Supplementary Note: Stepwise substitutions in a nanobody modelled against a bacterial glyoxalase-family protein

A glutamate on a surface helix gives this site its character: an exposed negative charge with a lysine one turn further along and small alanines between and beyond them. The target is a glyoxalase/bleomycin resistance protein/dioxygenase from Bacteria, and the sequence used may be one domain of it. The binder is a nanobody. Everything below, structures and binding outcomes alike, is computed; nothing has been measured.

Target sequence: MLAIPTGSEPRARDFYGGLLGLTEQVKPPNLARRGGLWFTLGDRELHLGIDPEFRPARKAHVAILVPSLAELRAKLEAGRVRVWTDEPLPGMDRFYAEDPFGNRLEFLQPLAVPDR
Starting nanobody sequence: QVQLQESGGGLVQAGGSLRLSCAAAGRSLSTYNTGWFRQAPGKEREFVGTMFAGVDGTYYADSVKGRFIISRDNAKNTVYLQMNSLKPEDTAVYYCAATRGLGLRSAGNVYWGQGTQVTVSS

Co-folded model of the target and the binder:
């Protein structure tokens, strides 16, 4: 799913577990020796794998549907996370954010949400 | 599991102030996004504001921005809503809420208090 640098699990926990509030999953014992972290993301999982030659992907990124984009954006900005926008996506509001390692995240909300 | 109990509601004249409290039991609120919703008779429950878990920041609905202030006392495990310059349209049952995850209005389990009535007379 996403790659992270060797030894970066504490920083990843602070961002994904702490700031984003995702629930960390216990890895199966046979996979725990590889390092990395698993988090719950709605009815799916977000897997962070160790890559000793880590480079952020240039195009690939995770897209996450959220109920309140404005609230999340305010929280990420308060945490000094880099956020930005790009070309409008029809029927969706969205913004991008960067995790501590340079991985791009996309957060989306359907435009018909009651807050507007 | 988090149990929330609001207090401090009552009758106040327009232009007045009131402070609501939301005491938590079970878990520390410092790890939760916490905040307030309200519901006036015949209306849908409305978001008022949130104080974020893990970062120093708040987010308010436009209708209360500049008049309402959310704060937290970690030693008492309590979140507050200071309501200033109250208007008759602020009349509602006020609910404390707490959740983990991406924000108070993000998906997932939300813990709710029982509500406390605020009535603003003209």
């Amino acid at each position: 799913m996403l790659a992270i640098p060797t030894g970066s699990e504490p920083r990843a926990r602070d961002f994904y577990g702490g700031l984003l509030g995702l629930t960390e999953q216990v890895k199966p014992p046979n996979l725990a020796r590889r390092g990395g972290l698993w988090f719950t993301l709605g009815d799916r999982e977000l897997h962070l794998g160790i890559d000793p030659e880590f480079r952020p992907a240039r195009k690939a990124h995770v897209a996450i549907l959220v109920p309140s984009l404005a609230e999340l954006r305010a929280k990420l900005e308060a945490g000094r996370v880099r956020v930005w926008t790009d070309e409008p996506l029809p029927g969706m509001d969205r913004f991008y954010a960067e995790d501590p390692f340079g991985n791009r995240l996309e957060f989306l909300q359907p435009l018909a949400v009651p807050d507007r | 599991q988090v149990q929330l109990q609001e207090s401090g509601g009552g009758l106040v004249q327009a232009g007045g102030s009131l402070r609501l409290s939301c005491a938590a039991a079970g878990r520390s609120l410092s790890t939760y996004n916490t905040g307030w919703f309200r519901q006036a008779p015949g209306k849908e429950r409305e978001f008022v504001g949130t104080m974020f878990a893990g970062v120093d920041g708040t987010y308010y609905a436009d209708s209360v921005k500049g008049r309402f202030i959310i704060s937290r006392d970690n030693a008492k495990n309590t979140v507050y809503l200071q309501m200033n310059s109250l208007k008759p349209e602020d009349t509602a049952v006020y609910y404390c809420a707490a959740t983990r995850g991406l924000g108070l209005r993000s998906a997932g389990n939300v813990y709710w208090g029982q509500g406390t009535q605020v009535t603003v007379s003209s």

Residues are numbered sequentially along each chain, not by an antibody scheme. The glutamate is target Glu71 and the lysine is Lys75. In the starting model, binder Thr50, Phe52, Val55 and Tyr59 of CDR2 lie along this helix, and Asn33 of CDR1 hydrogen-bonds to Lys75. CDR3 covers the neighbouring loops, where binder Arg105 forms salt bridges with Glu71 and Asp115. Each step below is compared with the template, meaning the best design so far, and a substitution is carried forward only where the text says so.

Step 1. G57N, in CDR2, is predicted to bind far more weakly than the template. Gly57 only just reaches target Ala78, and with asparagine the model no longer settles on a reliable placement. A likely reason is size: a glycine leaves room beside the helix that a larger side chain would fill.

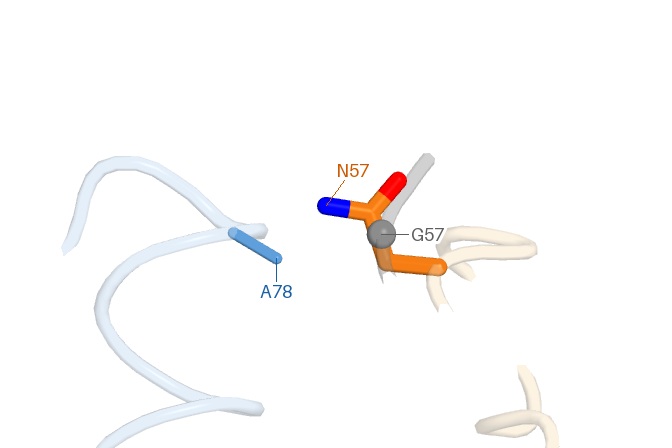
Close-up of G57N with target Ala78, showing the old side chain in gray, the new one in orange and the target in blue. Only one of the repeated predictions is pictured each time, with dashes for its possible hydrogen bonds; the description keeps to bonds found in a majority of the models.

Step 2. The substitution F52V, also in CDR2, is predicted to bind far more weakly. Phe52 lies against target Ala74 and Lys75, and the valine variant yields no trustworthy pose. Valine is smaller and has no aromatic ring, so it probably covers less of the helix.

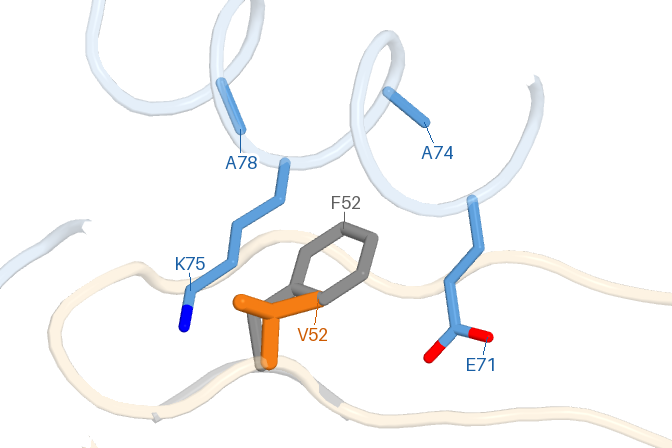
Close-up of F52V, laid onto the earlier design's pose, with target Glu71, Ala74, Lys75 and Ala78.

Step 3. R100D and S106D, both in CDR3, together are predicted to bind far more weakly than the template. Arg100 makes slight contact with target Gly21 and Ser106 with Pro67; neither contact can be placed with confidence afterwards. The site already displays Glu71 and Asp115, so added negative charge may be unwelcome, though the pair does not show which aspartate matters more.

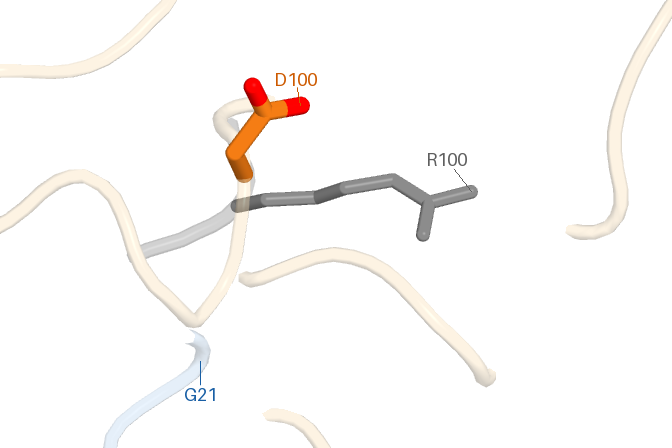
Close-up of R100D, laid onto the earlier design's pose, with target Gly21.

Step 4. With V55R and G57D combined in CDR2, binding is predicted to be far weaker. Val55 packs against target Ala78 and Gly79, with Gly57 at the edge of Ala78, and the variant has no dependable pose. Both replacements put charge beside small, uncharged residues, which plausibly suits them poorly. The two effects cannot be separated.

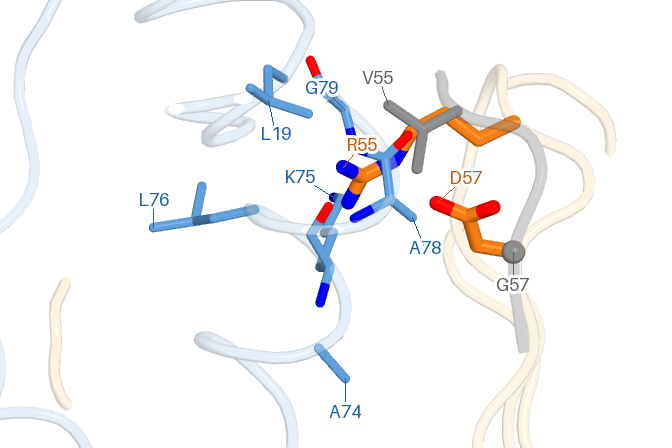
Close-up of V55R and G57D, laid onto the earlier design's pose, with target Leu19, Ala74, Lys75, Leu76, Ala78 and Gly79.

Step 5. V55H in CDR2 and S106I in CDR3 are predicted, as a pair, to bind far more weakly than the template. Val55 again starts against Ala78 and Gly79, and Ser106 starts near Pro67; the model is unsure where either replacement goes. Histidine is larger and more polar than valine, which may not suit the small target residues, but the isoleucine could equally contribute.

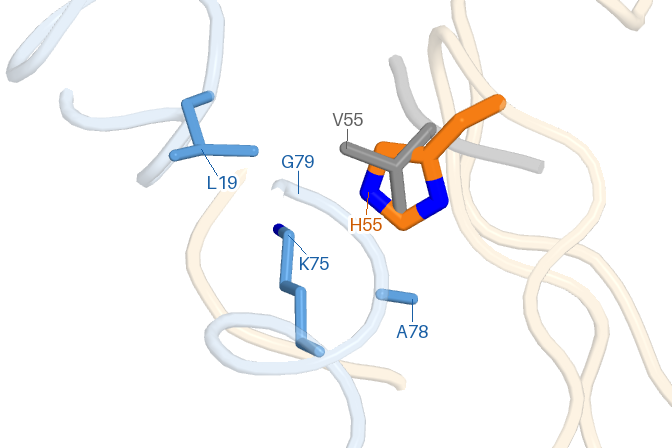
Close-up of V55H with target Leu19, Lys75, Ala78 and Gly79.

Step 6. A53G and G54N, neighbours in CDR2, together are predicted to bind more tightly, and both are carried forward. Ala53 merely brushed target Lys75, whereas Gly53 hydrogen-bonds to it through its backbone. Gly54 had no steady contact; the Asn54 side chain hydrogen-bonds to the backbone of target Gly18 and packs there. Val55 also gains packing on Lys75. Asparagine's polar amide plausibly suits an exposed backbone, but the share of each substitution is unresolved.

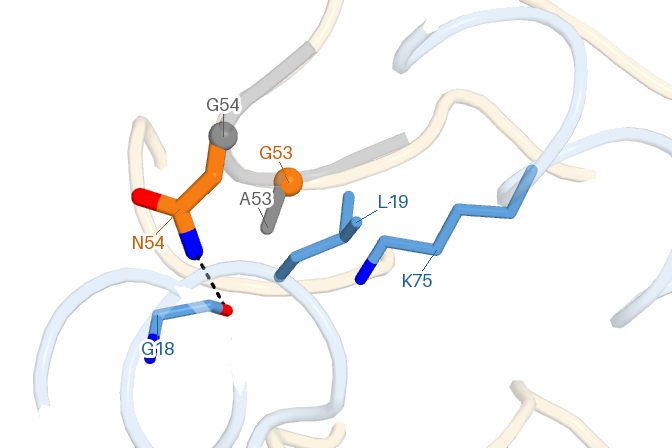
Close-up of G54N and A53G with target Gly18, Leu19 and Lys75.

Step 7. G53A in CDR2 plus G101A in CDR3 is predicted to bind far more weakly than the new template. Gly53 supplies the backbone hydrogen bond to Lys75, and Gly101 sits close to target Leu20 and Gly21. No convincing pose remains with the alanines. Even a methyl group may be too much where the backbone lies this near the target, although either position could be responsible.

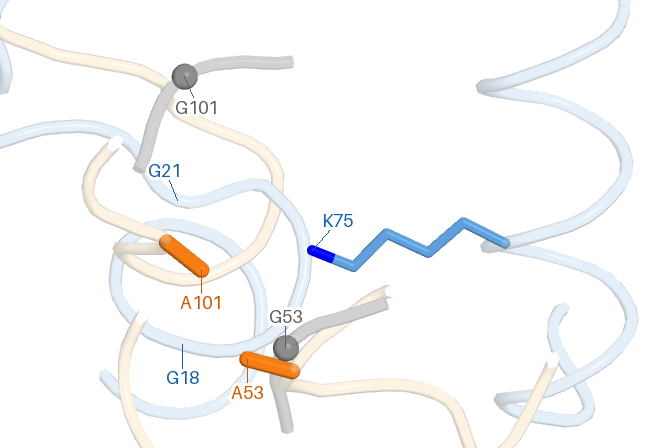
Close-up of G53A and G101A, laid onto the earlier design's pose, with target Gly18, Gly21 and Lys75.

Step 8. N33R in CDR1 and S106K in CDR3 are jointly predicted to bind far more weakly. Asn33 hydrogen-bonds to target Lys75, and Ser106 packs on Pro67; both contacts become uncertain. Arginine at position 33 would bring a positive charge towards a lysine, a probable source of repulsion. What the lysine at 106 does by itself is not shown.

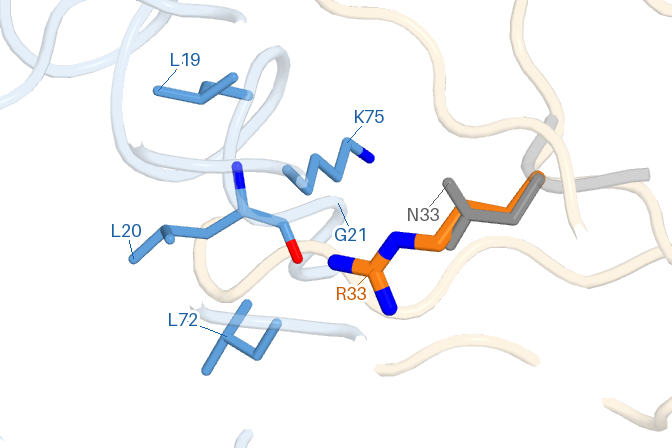
Close-up of N33R, laid onto the earlier design's pose, with target Leu19, Leu20, Gly21, Leu72 and Lys75.

Step 9. Pairing T50S in CDR2 with G103N in CDR3 is predicted to give far weaker binding than the template. Thr50 packs on target Glu71, and Gly103 lightly touches the same residue. The model finds no reliable arrangement for the variant. Serine lacks threonine's methyl group and so may pack less well, but that is a small change, and the asparagine may matter as much or more.

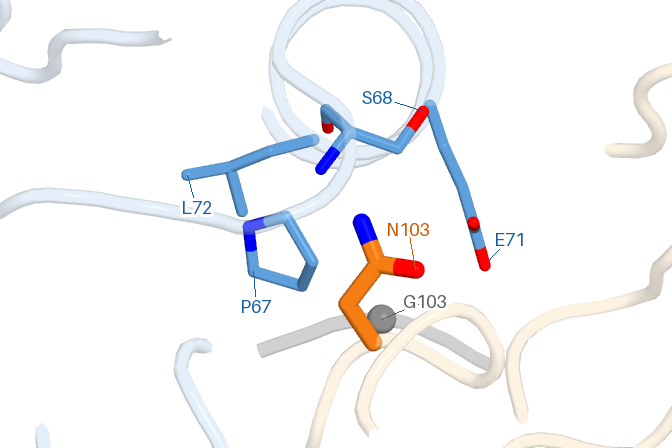
Close-up of G103N, laid onto the earlier design's pose, with target Pro67, Ser68, Glu71 and Leu72.

Step 10. S28T, in CDR1, is predicted to bind about as tightly as the template, which stays as it was. Neither the serine nor the threonine has a steady contact with the target. A slightly larger side chain that stays polar and away from the interface would be expected to change little.

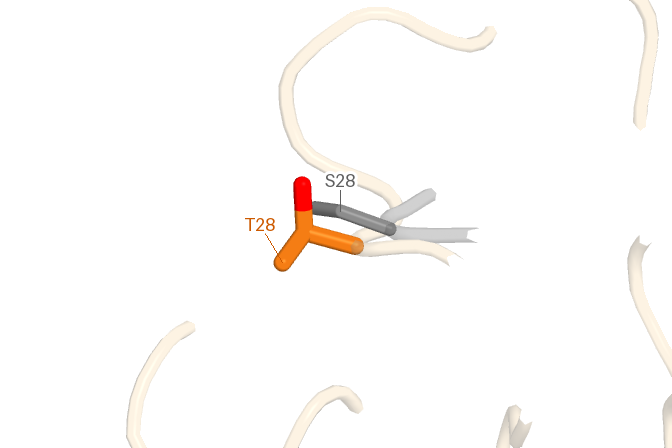
Close-up of S28T, with no target residue close enough to be drawn.

Step 11. F52W and N54G, both in CDR2, together are predicted to bind more weakly, a plain loss rather than a large one. Trp52 gains a hydrogen bond to target Glu71 and packs on Glu71, Ala74, Lys75 and Ala78. Against that, Gly54 gives up the side-chain hydrogen bond to the backbone of Gly18, and Thr50 no longer packs on Glu71. The lost amide may outweigh the larger aromatic surface, but the pair does not prove it.

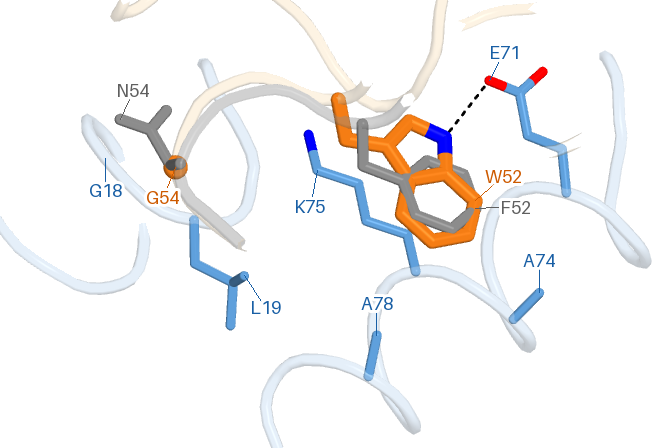
Close-up of F52W and N54G with target Gly18, Leu19, Glu71, Ala74, Lys75 and Ala78.

Step 12. F52L in CDR2 and L104F in CDR3 are predicted in combination to bind far more weakly than the template. Phe52 packs on target Ala74 and Lys75, while Leu104 hydrogen-bonds to Glu71 through its backbone. Neither contact survives in a confident model. Leucine keeps the greasy character of phenylalanine but not its ring, which may be what the helix loses; the change at 104 remains an alternative explanation.

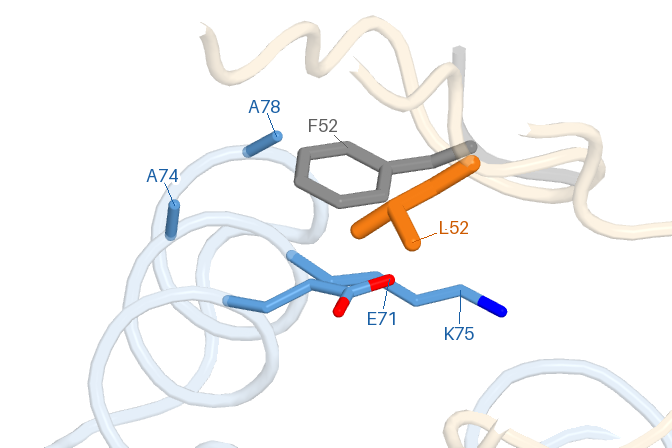
Close-up of F52L, laid onto the earlier design's pose, with target Glu71, Ala74, Lys75 and Ala78.

Step 13. The CDR2 pair N54R and V55G is predicted to bind far more weakly. Asn54 holds the backbone of target Gly18, and Val55 packs on Lys75, Ala78 and Gly79; the model can place neither replacement securely. Glycine has no side chain with which to cover those residues, a probable cost, while the bulky, charged arginine may add its own.

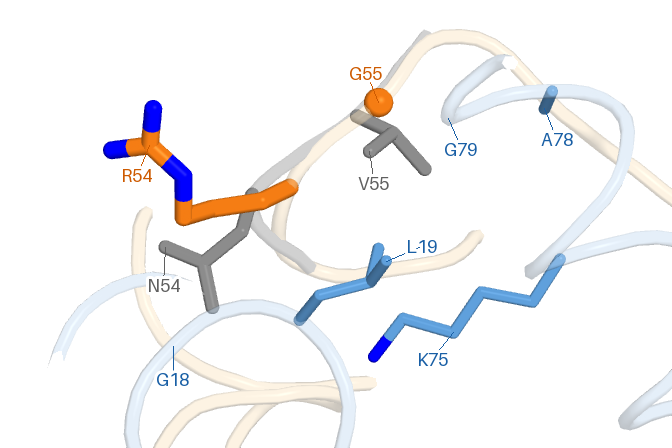
Close-up of V55G and N54R, laid onto the earlier design's pose, with target Gly18, Leu19, Lys75, Ala78 and Gly79.

Step 14. G57R in CDR2 with L104I in CDR3 is predicted to bind far more weakly than the template. Gly57 lies at the margin of target Ala78, and Leu104 contributes its backbone hydrogen bond to Glu71. The variant's pose cannot be trusted. Arginine is much larger than glycine and may not fit beside the helix; whether the subtler leucine-to-isoleucine change also hurts is unknown.

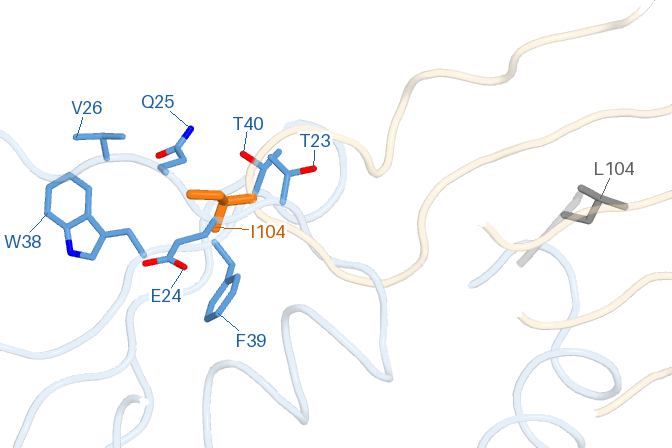
Close-up of L104I, laid onto the earlier design's pose, with target Thr23, Glu24, Gln25, Val26, Trp38, Phe39 and Thr40.

Step 15. N33W in CDR1 and R105F in CDR3 together are predicted to bind far more weakly. Asn33 hydrogen-bonds to target Lys75. Arg105 does more: it hydrogen-bonds to Ser68, forms salt bridges with Glu71 and Asp115, and packs on Arg116. With phenylalanine there the positive charge is gone, leaving two target acids without their partner, which probably costs binding. The tryptophan may also contribute.

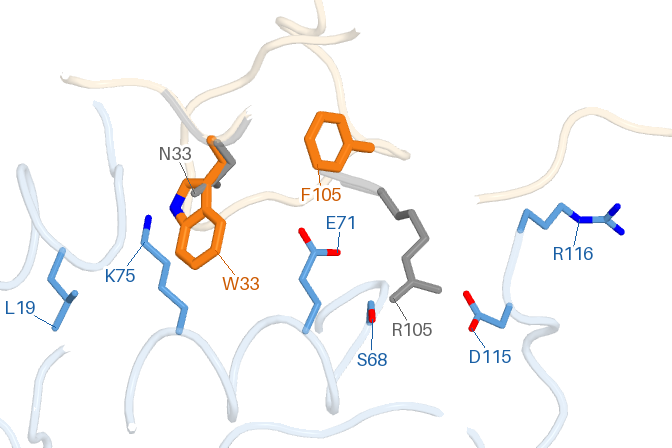
Close-up of R105F and N33W, laid onto the earlier design's pose, with target Leu19, Ser68, Glu71, Lys75, Asp115 and Arg116.

Step 16. G103T, in CDR3, is predicted to bind about as tightly as the template and is not carried forward. Gly103 grazes target Glu71, whereas Thr103 packs on both Glu71 and Leu72. Position 103 evidently has room for a modest side chain in the model, yet the added packing brings no predicted benefit here.

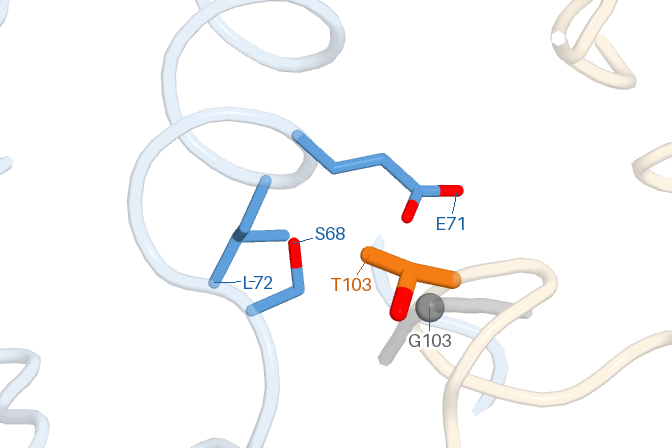
Close-up of G103T with target Ser68, Glu71 and Leu72.

Step 17. F52E, in CDR2, is predicted to bind far more weakly than the template. The phenylalanine's packing on target Ala74 and Lys75 gives way to an unreliable pose. Glutamate might be imagined pairing with Lys75, but it has no aromatic surface and would also carry negative charge near Glu71, a likely disadvantage.

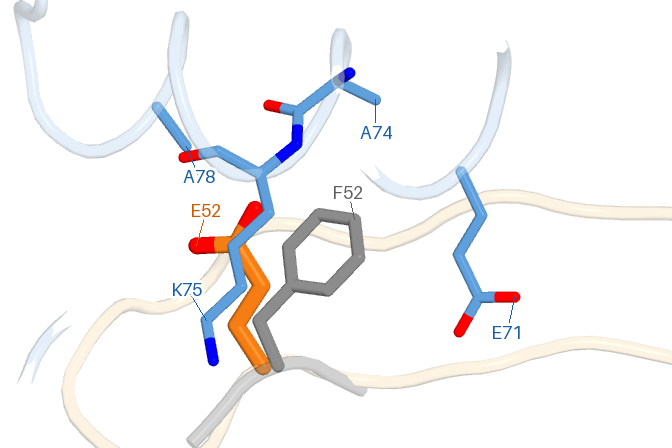
Close-up of F52E, laid onto the earlier design's pose, with target Glu71, Ala74, Lys75 and Ala78.

Step 18. S106R, in CDR3, is predicted to bind more tightly, and it is carried forward. Ser106 packed on target Pro67; Arg106 in this model only skims Gly42. Elsewhere, binder Asn33 gains packing on Lys75, Leu102 on Leu72 and Leu104 on Leu41, while Leu104 loses its backbone hydrogen bond to Glu71. The arginine's own contacts do not explain the improvement.

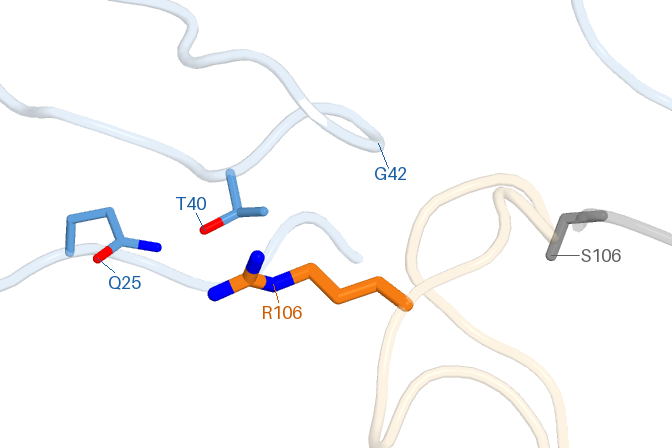
Close-up of S106R, with the old binder laid onto the new pose, and target Gln25, Thr40 and Gly42.

Step 19. T99N and G103T, both in CDR3, together are predicted to bind more tightly than the template, and both are carried forward. Residue 99 has no steady target contact before or after. Gly103 only touched Pro67, whereas Thr103 packs on Ser68, Glu71 and Leu72. The whole pose shifts: Val55 gains Leu19, Gly101 gains a backbone hydrogen bond to Lys75, and Leu104 regains its own to Glu71, while Gly53 loses its backbone bond to Lys75 and Asn33 and Val55 lose packing there. G103T alone made no difference on an earlier template, so the gain cannot be assigned to either substitution.

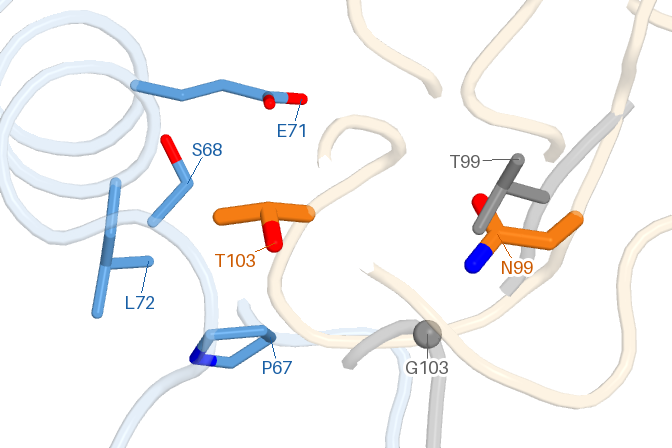
Close-up of G103T and T99N, with the old binder laid onto the new pose, and target Pro67, Ser68, Glu71 and Leu72.

The best design is the one from step 19, carrying A53G, G54N, T99N, G103T and S106R. It is predicted to bind far more tightly than the starting nanobody, with moderate confidence in the modelled interface. In this pose Arg106 packs on target Pro67 and Val113, hydrogen-bonds to the backbone of Pro114 and forms a salt bridge with Asp115.

Final nanobody sequence: QVQLQESGGGLVQAGGSLRLSCAAAGRSLSTYNTGWFRQAPGKEREFVGTMFGNVDGTYYADSVKGRFIISRDNAKNTVYLQMNSLKPEDTAVYYCAANRGLTLRRAGNVYWGQGTQVTVSS

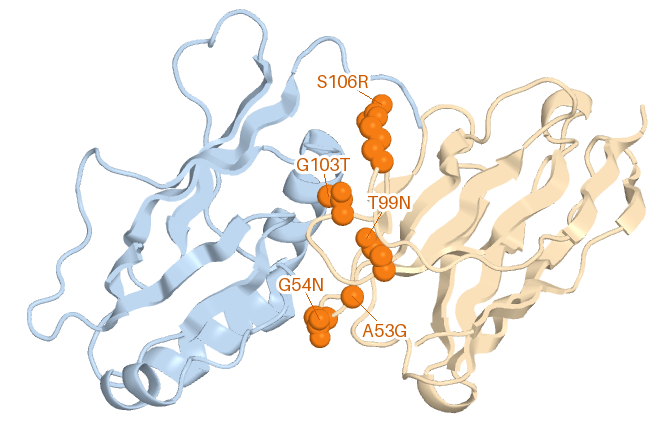
The whole final complex, with the target in pale blue, the binder in pale orange and the side chains that differ from the start as orange spheres.

What this target wants from a binder, as far as the predictions go, is a close fit along the Glu71–Lys75 helix and positive charge towards Asp115. On the helix, they favor an aromatic residue at binder position 52: valine and glutamate each fail alone, leucine fails in a pair, and tryptophan, tested only alongside the loss of Asn54, remains open. Position 55 appears to want a compact hydrophobic side chain near Ala78, since arginine, histidine and glycine all do badly, though always with a partner. Position 57 is best left as glycine; asparagine fails there alone, and aspartate and arginine fail in pairs.

Around these, asparagine at 54 suits the exposed backbone of Gly18, and asparagine at 33 suits Lys75, where another positive charge or a bulky ring looks unwise. Glycines at 53 and 101 bring the backbone close to the target, and alanine at both is poorly predicted. Threonine at 50 and leucine at 104 are sensible to keep, although their replacements were tried only in combinations.

In CDR3, the predictions favor arginine at 105, facing Asp115, and at 106, where it improves the design alone. Aspartate, isoleucine and lysine at 106 came only with other changes, so their failures are weaker evidence. Threonine is tolerated at 103, while position 28, away from the interface, offers little to gain. The main things to avoid are bulk beside Ala78, new negative charge near Glu71 and Asp115, and loss of the aromatic ring over Ala74 and Lys75.